# Fitting a nanobody to a bacterial thioredoxin

Let's begin with a methionine. It sits in a loop of our target, a thioredoxin from Bacteria candidate phyla, and offers a partner both a flexible, greasy side chain and a backbone available for hydrogen bonding. Around it lies a hydrophobic patch flanked by arginines.

Here is the target: MKEQESATADNPLSKALKSKRPVLADFGRGTCIPCKMMQPILEKLQKEYAGKAEVLIIDVGEYAALARKYKIMMIPTQIFFDPSGKEVYRHQGFMPEQDIIAQLKKMGVE

And here is our starting nanobody: QVQLVESGGGLVQPGRSLRLSCAASGYNFEFYWMAWYRQAPGKQRELVASILTEDVTEYADSVKGRFTISRDNGKNTVYLQMNSLKPEDTAVYYCNVLNSDYWGQGTQVTVSS

Co-folded model of the target and the binder:
């Protein structure tokens, strides 16, 4: 695959990590059924956590180099980063809303 | 348990084609990023191609335009179509779940006059 984006270039995740807030990044693809199921959950949480945490939906077709940098094995995959930008947890597959909320609480959010 | 079984290797003349297959079992194949690696004698193992979906693929520069990775999720199988083979393509080819410790046993490809 041709590199679409370098690790030092601005991308949604690098920008979110500069916010010094916790970050949830969902790596997925819109044609993937469990990824489609994640979409409404993530959009809801994006609104609910505005100003408290960054909630990102990352298309692995558009950001394949980024997905490889973070060693994505399968989709969807959710990665949680603390305010310092350190990965503290990841989940593979569909992640229910209540589990996302519980993880954010463990990280001190709301 | 995850199993990956490669097939389709052999001895061919330069300029010919081969198609490798990798039969996968023991996991939800369709959601995983699959890869082909190769290792020539005395060399490090190198990524040849990877596939998540038909439009999310990657190729090493040395094989671009000659090799095509594909998958059939109904058969839990990933393929590597290798066209215009060269002697430098000689290697053991391995199927892998990308970024994991799951590897097949490999299949030998030898390109020789």
């Amino acid at each position: 695959m041709k590199e679409q984006e370098s690790a030092t270039a601005d991308n949604p995740l690098s920008k979110a990590l500069k916010s010094k807030r916790p970050v949830l990044a969902d790596f997925g693809r819109g044609t993937c059924i469990p990824c489609k199921m994640m979409q409404p959950i993530l959009e809801k949480l994006q609104k609910e956590y505005a100003g408290k945490a960054e909630v990102l939906i990352i298309d692995v077709g558009e950001y394949a180099a980024l997905a490889r940098k973070y060693k994505i094995m399968m989709i969807p995959t959710q990665i949680f980063f603390d305010p310092s930008g350190k990965e503290v947890y990841r989940h593979q597959g569909f992640m229910p809303e209540q589990d996302i909320i519980a993880q954010l609480k463990k990280m001190g959010v709301e | 348990q995850v199993q990956l079984v490669e097939s389709g290797g052999g001895l061919v003349q330069p300029g010919r084609s081969l198609r490798l297959s990798c039969a996968a079992s023991g996991y939800n194949f369709e959601f995983y990023w699959m890869a082909w690696y190769r290792q020539a004698p005395g060399k490090q193992r190198e990524l040849v191609a990877s596939i998540l979906t038909e439009d999310v693929t990657e190729y090493a520069d040395s094989v671009k335009g000659r090799f095509t990775i594909s998958r059939d999720n109904g058969k839990n199988t990933v393929y590597l179509q290798m066209n215009s083979l060269k002697p430098e393509d000689t290697a053991v080819y391995y199927c892998n779940v990308l970024n994991s410790d799951y590897w097949g046993q490999g299949t030998q490809v030898t390109v020789s006059s």

All the structures and outcomes we discuss come from computation, with nothing measured at the bench. Numbering is sequential along each chain, without an antibody scheme. Every swap is in the nanobody, and we compare each variant with the reference, the best design up to that point.

## The methionine loop and its neighboring arginine

We start in CDR1 with Tyr32Asn + Trp33Met. Tyr32 lies against target Met73, our methionine, and Met74, while Trp33 touches target Ala67 and shares a backbone hydrogen bond with Met73. The variant ranks lower, so we keep the starting design. The backbone bond survives, but Asn32 only grazes the methionines and the Ala67 contact disappears. Lost aromatic packing probably matters, though we cannot separate the swaps.

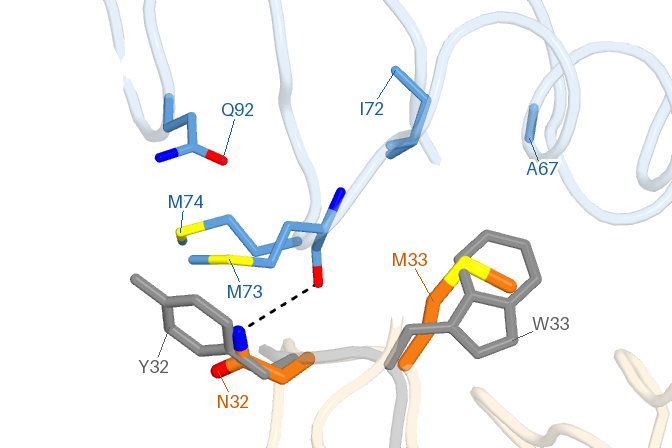
Tyr32Asn + Trp33Met near target Ala67, Met73 and Met74, with old side chains gray, new ones orange and target residues blue. Dashes in these pictures mark polar contacts in a single prediction; the text counts only contacts that most of the models share.

In CDR3, Leu98Met changes a residue that just brushes target Arg68 and Met73. The ranking is essentially unchanged, and the reference stands. Met98 does settle against Arg68, but that extra contact apparently adds little.

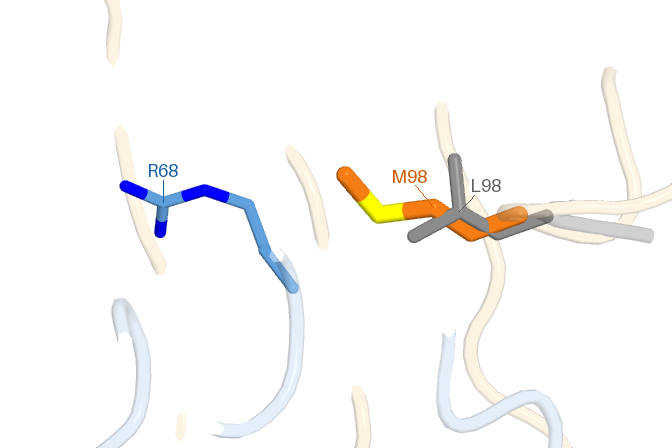
Leu98Met beside target Arg68.

Glu58Asp shortens a CDR2 acid that rests against target Met1 and Arg68 and forms a salt bridge with the latter. This comes out about level, so Glu58 stays. Aspartate gives up the packing but keeps the bridge, while binder Val97 picks up target Met73. Charge may count for more than length here.

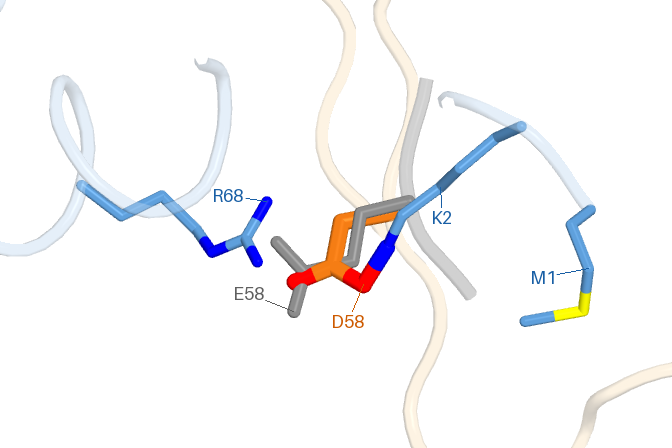
Glu58Asp with target Met1 and Arg68.

## The hydrophobic patch

Now consider Leu52Glu in CDR2, where the leucine nestles against target Val60 and Ile75. The swap is computed to be strongly unfavorable, and we discard it. No reliable binding arrangement emerges, leaving no new contacts to inspect. A likely cause is the cost of stripping water from a carboxylate beside nonpolar side chains.

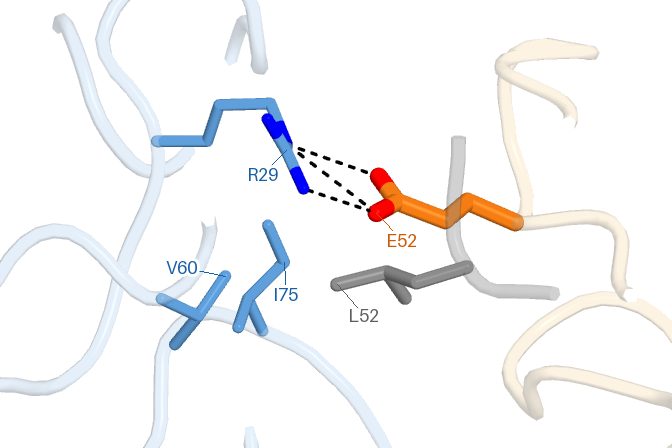
Leu52Glu among target Arg29, Val60 and Ile75.

Phe31Tyr + Trp33Arg takes us back to CDR1. Phe31 touches target Pro34 and hydrogen-bonds, backbone to backbone, with Ile75; Trp33 meets target Ala67 and Met73. The pair ranks far lower and is dropped. The nanobody cannot be placed with confidence. A charge replacing tryptophan is the more drastic chemistry, but this variant alone cannot assign blame.

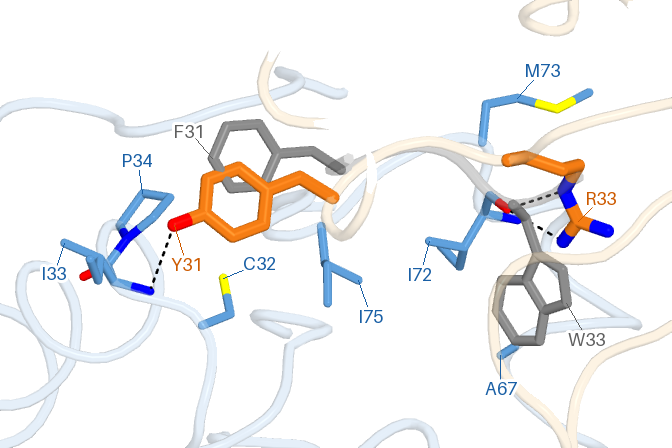
Phe31Tyr + Trp33Arg with target Pro34, Ala67, Met73 and Ile75.

What about Phe31Gln, which trades the ring on target Pro34 for an amide? It is predicted to bind about as tightly as the reference, which we retain. Gln31 keeps the backbone bond, leans on target Met74 and adds a hydrogen bond to the Ile75 backbone. These gains plausibly offset the lost ring.

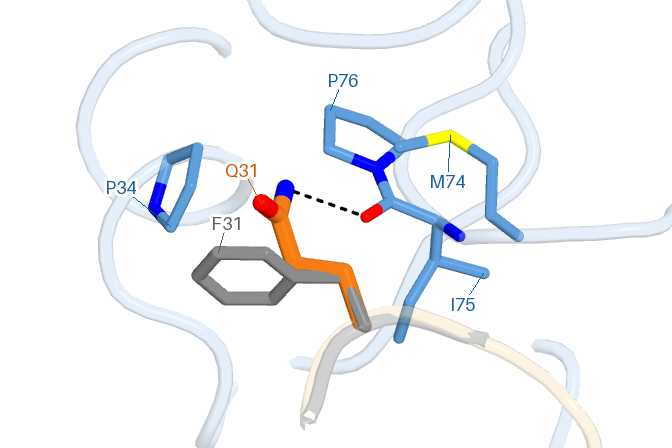
Phe31Gln near target Pro34, Met74 and Ile75.

Phe31Ser + Tyr32His alters both the ring on target Pro34 and the ring on Met73 and Met74. This variant underperforms in silico and is set aside. His32 still reaches both methionines, but Ser31 retains only its backbone bond, and binder Ser100 loses target Met73. Serine may be too short to compensate as glutamine does, although histidine could share the cost.

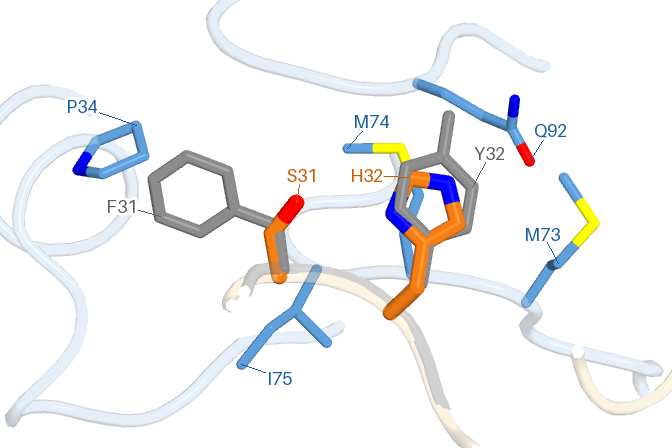
Phe31Ser + Tyr32His with target Pro34, Met73, Met74 and Ile75.

## The arginines at the rim

Leu98Arg puts a positive charge where leucine skims target Arg68 and Met73. We see no appreciable change in rank and keep the reference. Arg98 makes equally faint contact, suggesting that its charge can stay out in solvent.

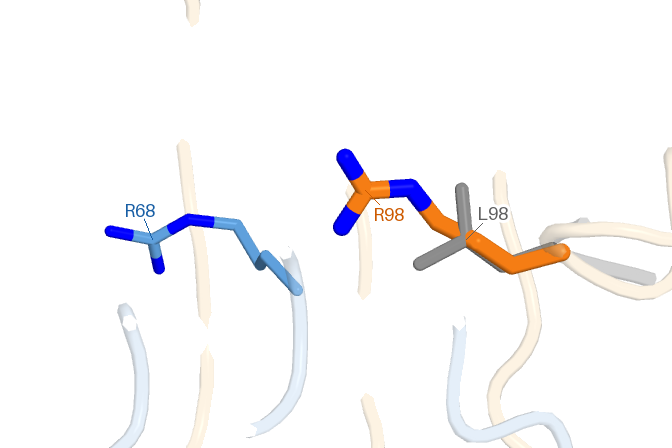
Leu98Arg next to target Arg68.

Ser50Arg introduces the same side chain in CDR2, where the serine has no lasting contact with the target. Predicted binding is much weaker, so serine stays. The complex has no dependable geometry. Perhaps the long cation crowds the interface or repels nearby target Arg68.

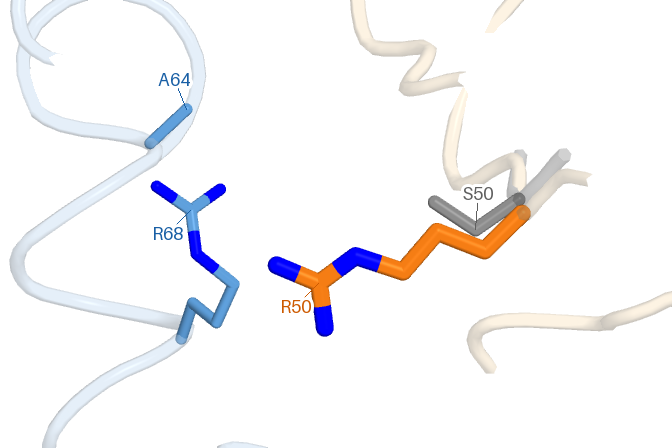
Ser50Arg near target Ala64 and Arg68.

With Asp55Phe + Leu98Val, we replace the CDR2 acid that pairs with target Arg29, along with the leucine at the edge of Arg68 and Met73. The combination is computed to be highly unfavorable and goes no further. Its placement on the target is uncertain. Since other swaps at 98 are tolerated, suspicion falls on position 55, though valine is untested alone.

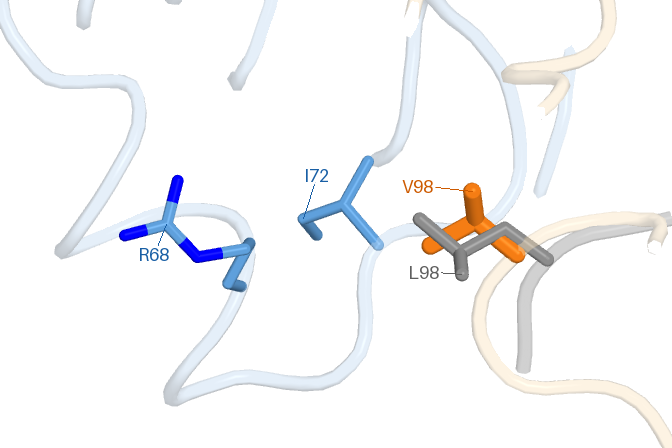
The Leu98Val swap with target Arg68 and Ile72.

Asp55Ile changes only that salt-bridge partner of target Arg29. It ranks lower, and we keep aspartate. Ile55 lies against the arginine, but nonpolar contact seems a poor substitute for pairing with its charge.

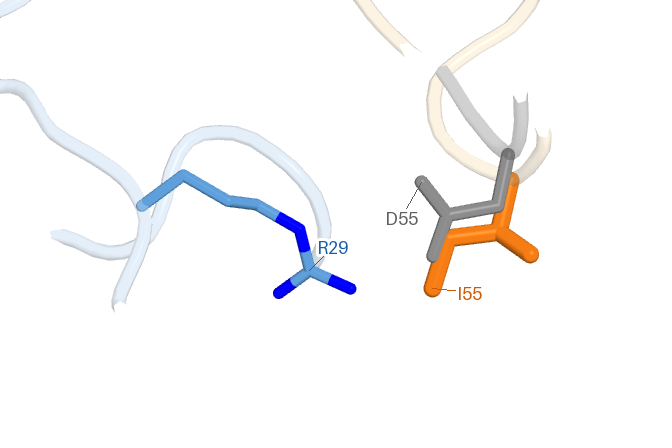
Asp55Ile beside target Arg29.

## CDR1 across the center of the site

Next comes Phe31Tyr by itself, adding a hydroxyl to the ring that touches target Pro34. It outperforms the reference in silico and takes its place. Tyr31 keeps Pro34 and the backbone bond while also packing against target Cys32 and Ile75, so broader coverage is the likely benefit. This also points to Trp33Arg as the trouble in the earlier pair.

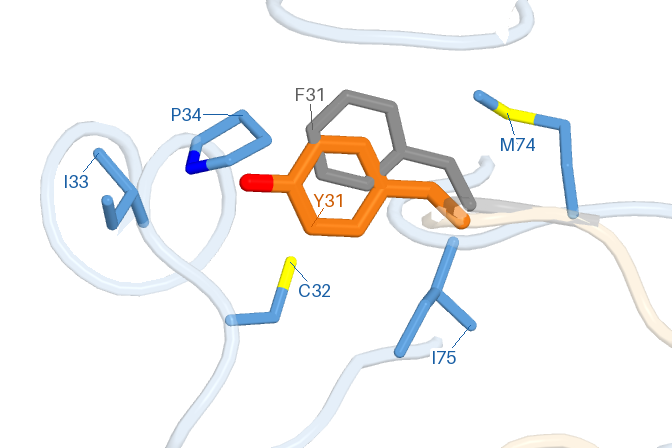
Phe31Tyr among target Cys32, Pro34 and Ile75.

Tyr31Ile + Val56Asn exchanges that ring on target Cys32, Pro34 and Ile75 for a branched chain, and puts an amide where CDR2's valine rests on target Arg29. The variant is predicted to bind far more weakly, so the reference holds. No trustworthy complex emerges. Either swap could remove useful packing.

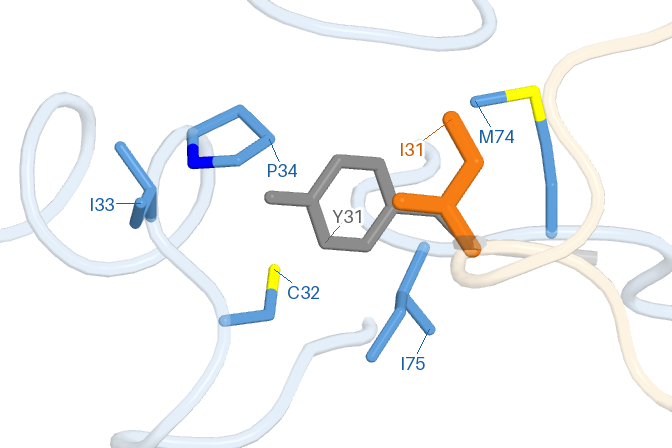
The Tyr31Ile swap near target Cys32, Pro34 and Ile75.

Trp33Phe shrinks the aromatic residue that contacts target Ala67 and bonds to the Met73 backbone. This ranks higher, and we carry it forward with Tyr31. Phe33 preserves the bond and now sits against target Val60 and Ile72. Binder Leu52 gives up Val60, while binder Val97 gains Met73. The smaller ring appears to fit this hydrophobic surface more comfortably.

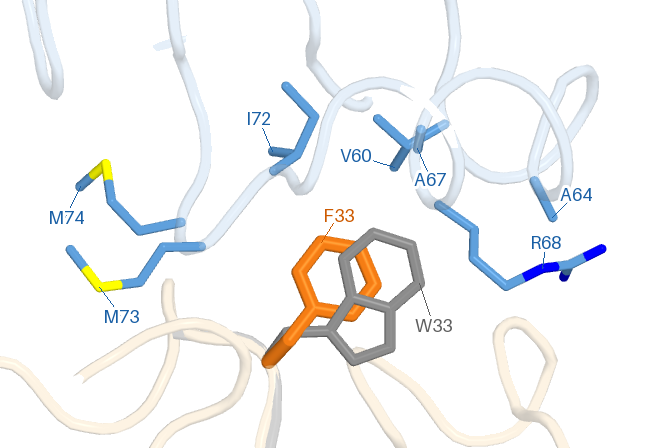
Trp33Phe with target Val60, Ala67, Ile72 and Met73.

## CDR3 and its neighboring loops

Take Leu52Met + Asn99Asp. Leu52 now touches target Ile75, while Asn99 in CDR3 rests on target Lys71 and hydrogen-bonds to the backbones of Lys71 and Ile72. The pair is computed to be unfavorable, and we leave it behind. Yet Met52 spreads over target Val60, Ala64, Ala67 and Arg68, Asp99 forms a salt bridge with Arg68, and binder Phe33 gains packing. Those additions may not repay the loss of leucine's fit or of asparagine's hydrogen bonds, which a carboxylate cannot donate.

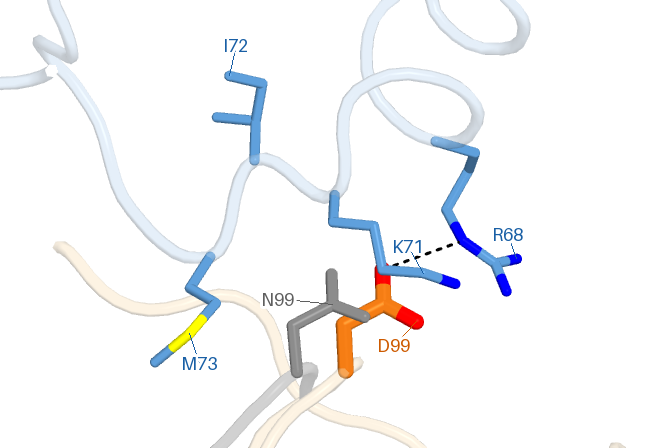
The Asn99Asp swap with target Arg68, Lys71 and Ile72.

Glu30Arg + Leu98Lys changes a CDR1 residue with no persistent target contact and a CDR3 residue that only grazes target Met73. The variant is predicted to bind more tightly and becomes the reference. Arg30 still has no steady partner, and Lys98 remains peripheral. The contacts do not explain this gain, and neither swap can claim it alone.

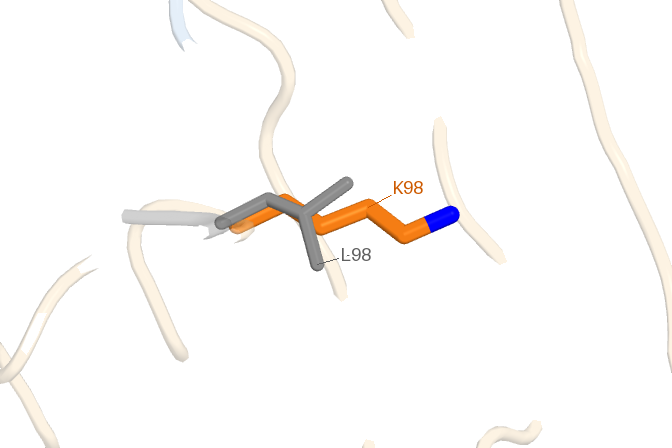
The Leu98Lys swap, with no target residue close enough to draw.

In Tyr31Leu + Lys98Asn, we replace the ring covering target Cys32, Pro34 and Ile75, and the lysine brushing Met73. It underperforms by a wide margin in silico, and neither swap is kept. Leu31 retains Cys32 and the backbone bond and reaches target Met74, but no longer packs against Pro34 or Ile75. Asn98 hardly engages, binder Asn99 loses its bond to target Ile72, and binder Ser100 leaves Met73. Loosening across both loops may account for the drop.

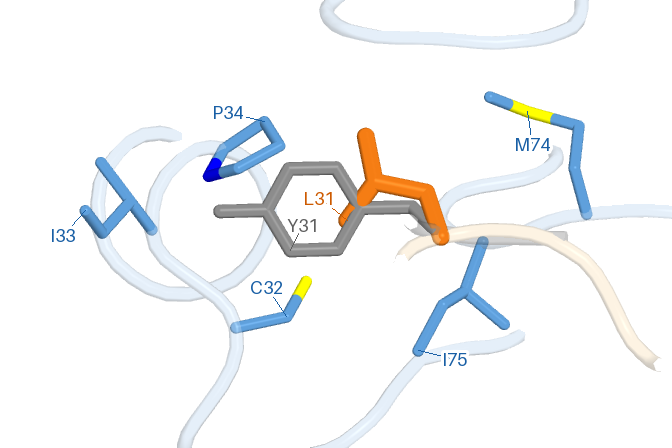
The Tyr31Leu swap among target Cys32, Pro34, Met74 and Ile75.

Val97Leu + Ser100Val enlarges two CDR3 residues that both lie against target Met73. The result ranks far lower, leaving the reference in place. Both new side chains scarcely reach the methionine, and binder Tyr32 loses it too. Extra bulk probably disturbs a close fit, however suitable its hydrophobic character might seem.

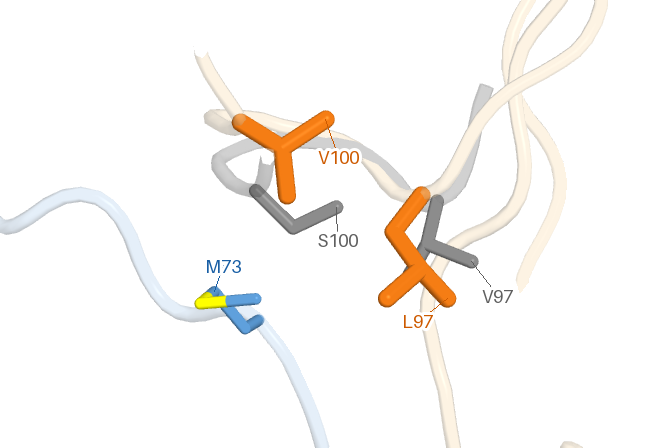
Val97Leu + Ser100Val around target Met73.

## The whole interface

Our best design therefore carries Glu30Arg + Phe31Tyr + Trp33Phe + Leu98Lys. It ranks far higher than the starting nanobody, and its interface is predicted with confidence.

Its sequence is: QVQLVESGGGLVQPGRSLRLSCAASGYNFRYYFMAWYRQAPGKQRELVASILTEDVTEYADSVKGRFTISRDNGKNTVYLQMNSLKPEDTAVYYCNVKNSDYWGQGTQVTVSS

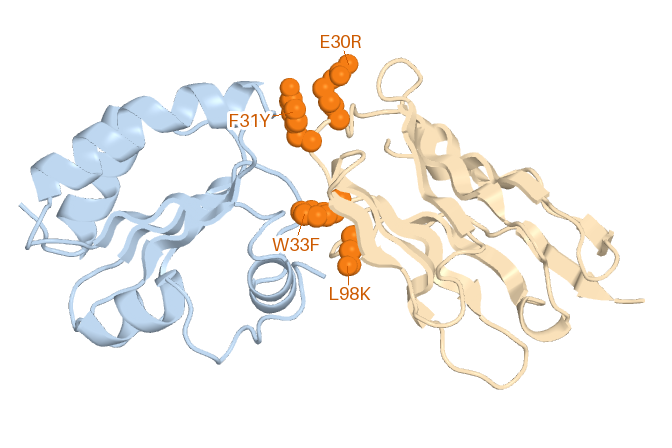
The final complex, with the target pale blue, the nanobody pale orange and side chains that differ from the start as orange spheres.

So what does this thioredoxin want? The predictions favor an aromatic CDR1 held by backbone hydrogen bonds to target Met73 and Ile75. That means tyrosine at binder position 31 to cover target Cys32, Pro34 and Ile75, tyrosine at 32 across the methionines, and phenylalanine at 33 against Val60 and Ile72.

In CDR2, they favor nonpolar Leu52 and Val56, with acids facing the target's arginines: aspartate at 55 for Arg29, and either acid at 58 for Arg68. In CDR3, they favor compact Val97 and Ser100 around target Met73, and Asn99 bonding to the target backbone. Arg30 and Lys98 in the binder are favored as a pair, for reasons the contacts leave open.

The predictions argue against an acid at binder position 52, arginine at 33 or 50, a hydrophobic residue at 55, and enlarging 97 and 100 together. They also counsel caution in removing CDR1's rings: only glutamine at 31, with its added hydrogen bond, holds level with the ring it replaces.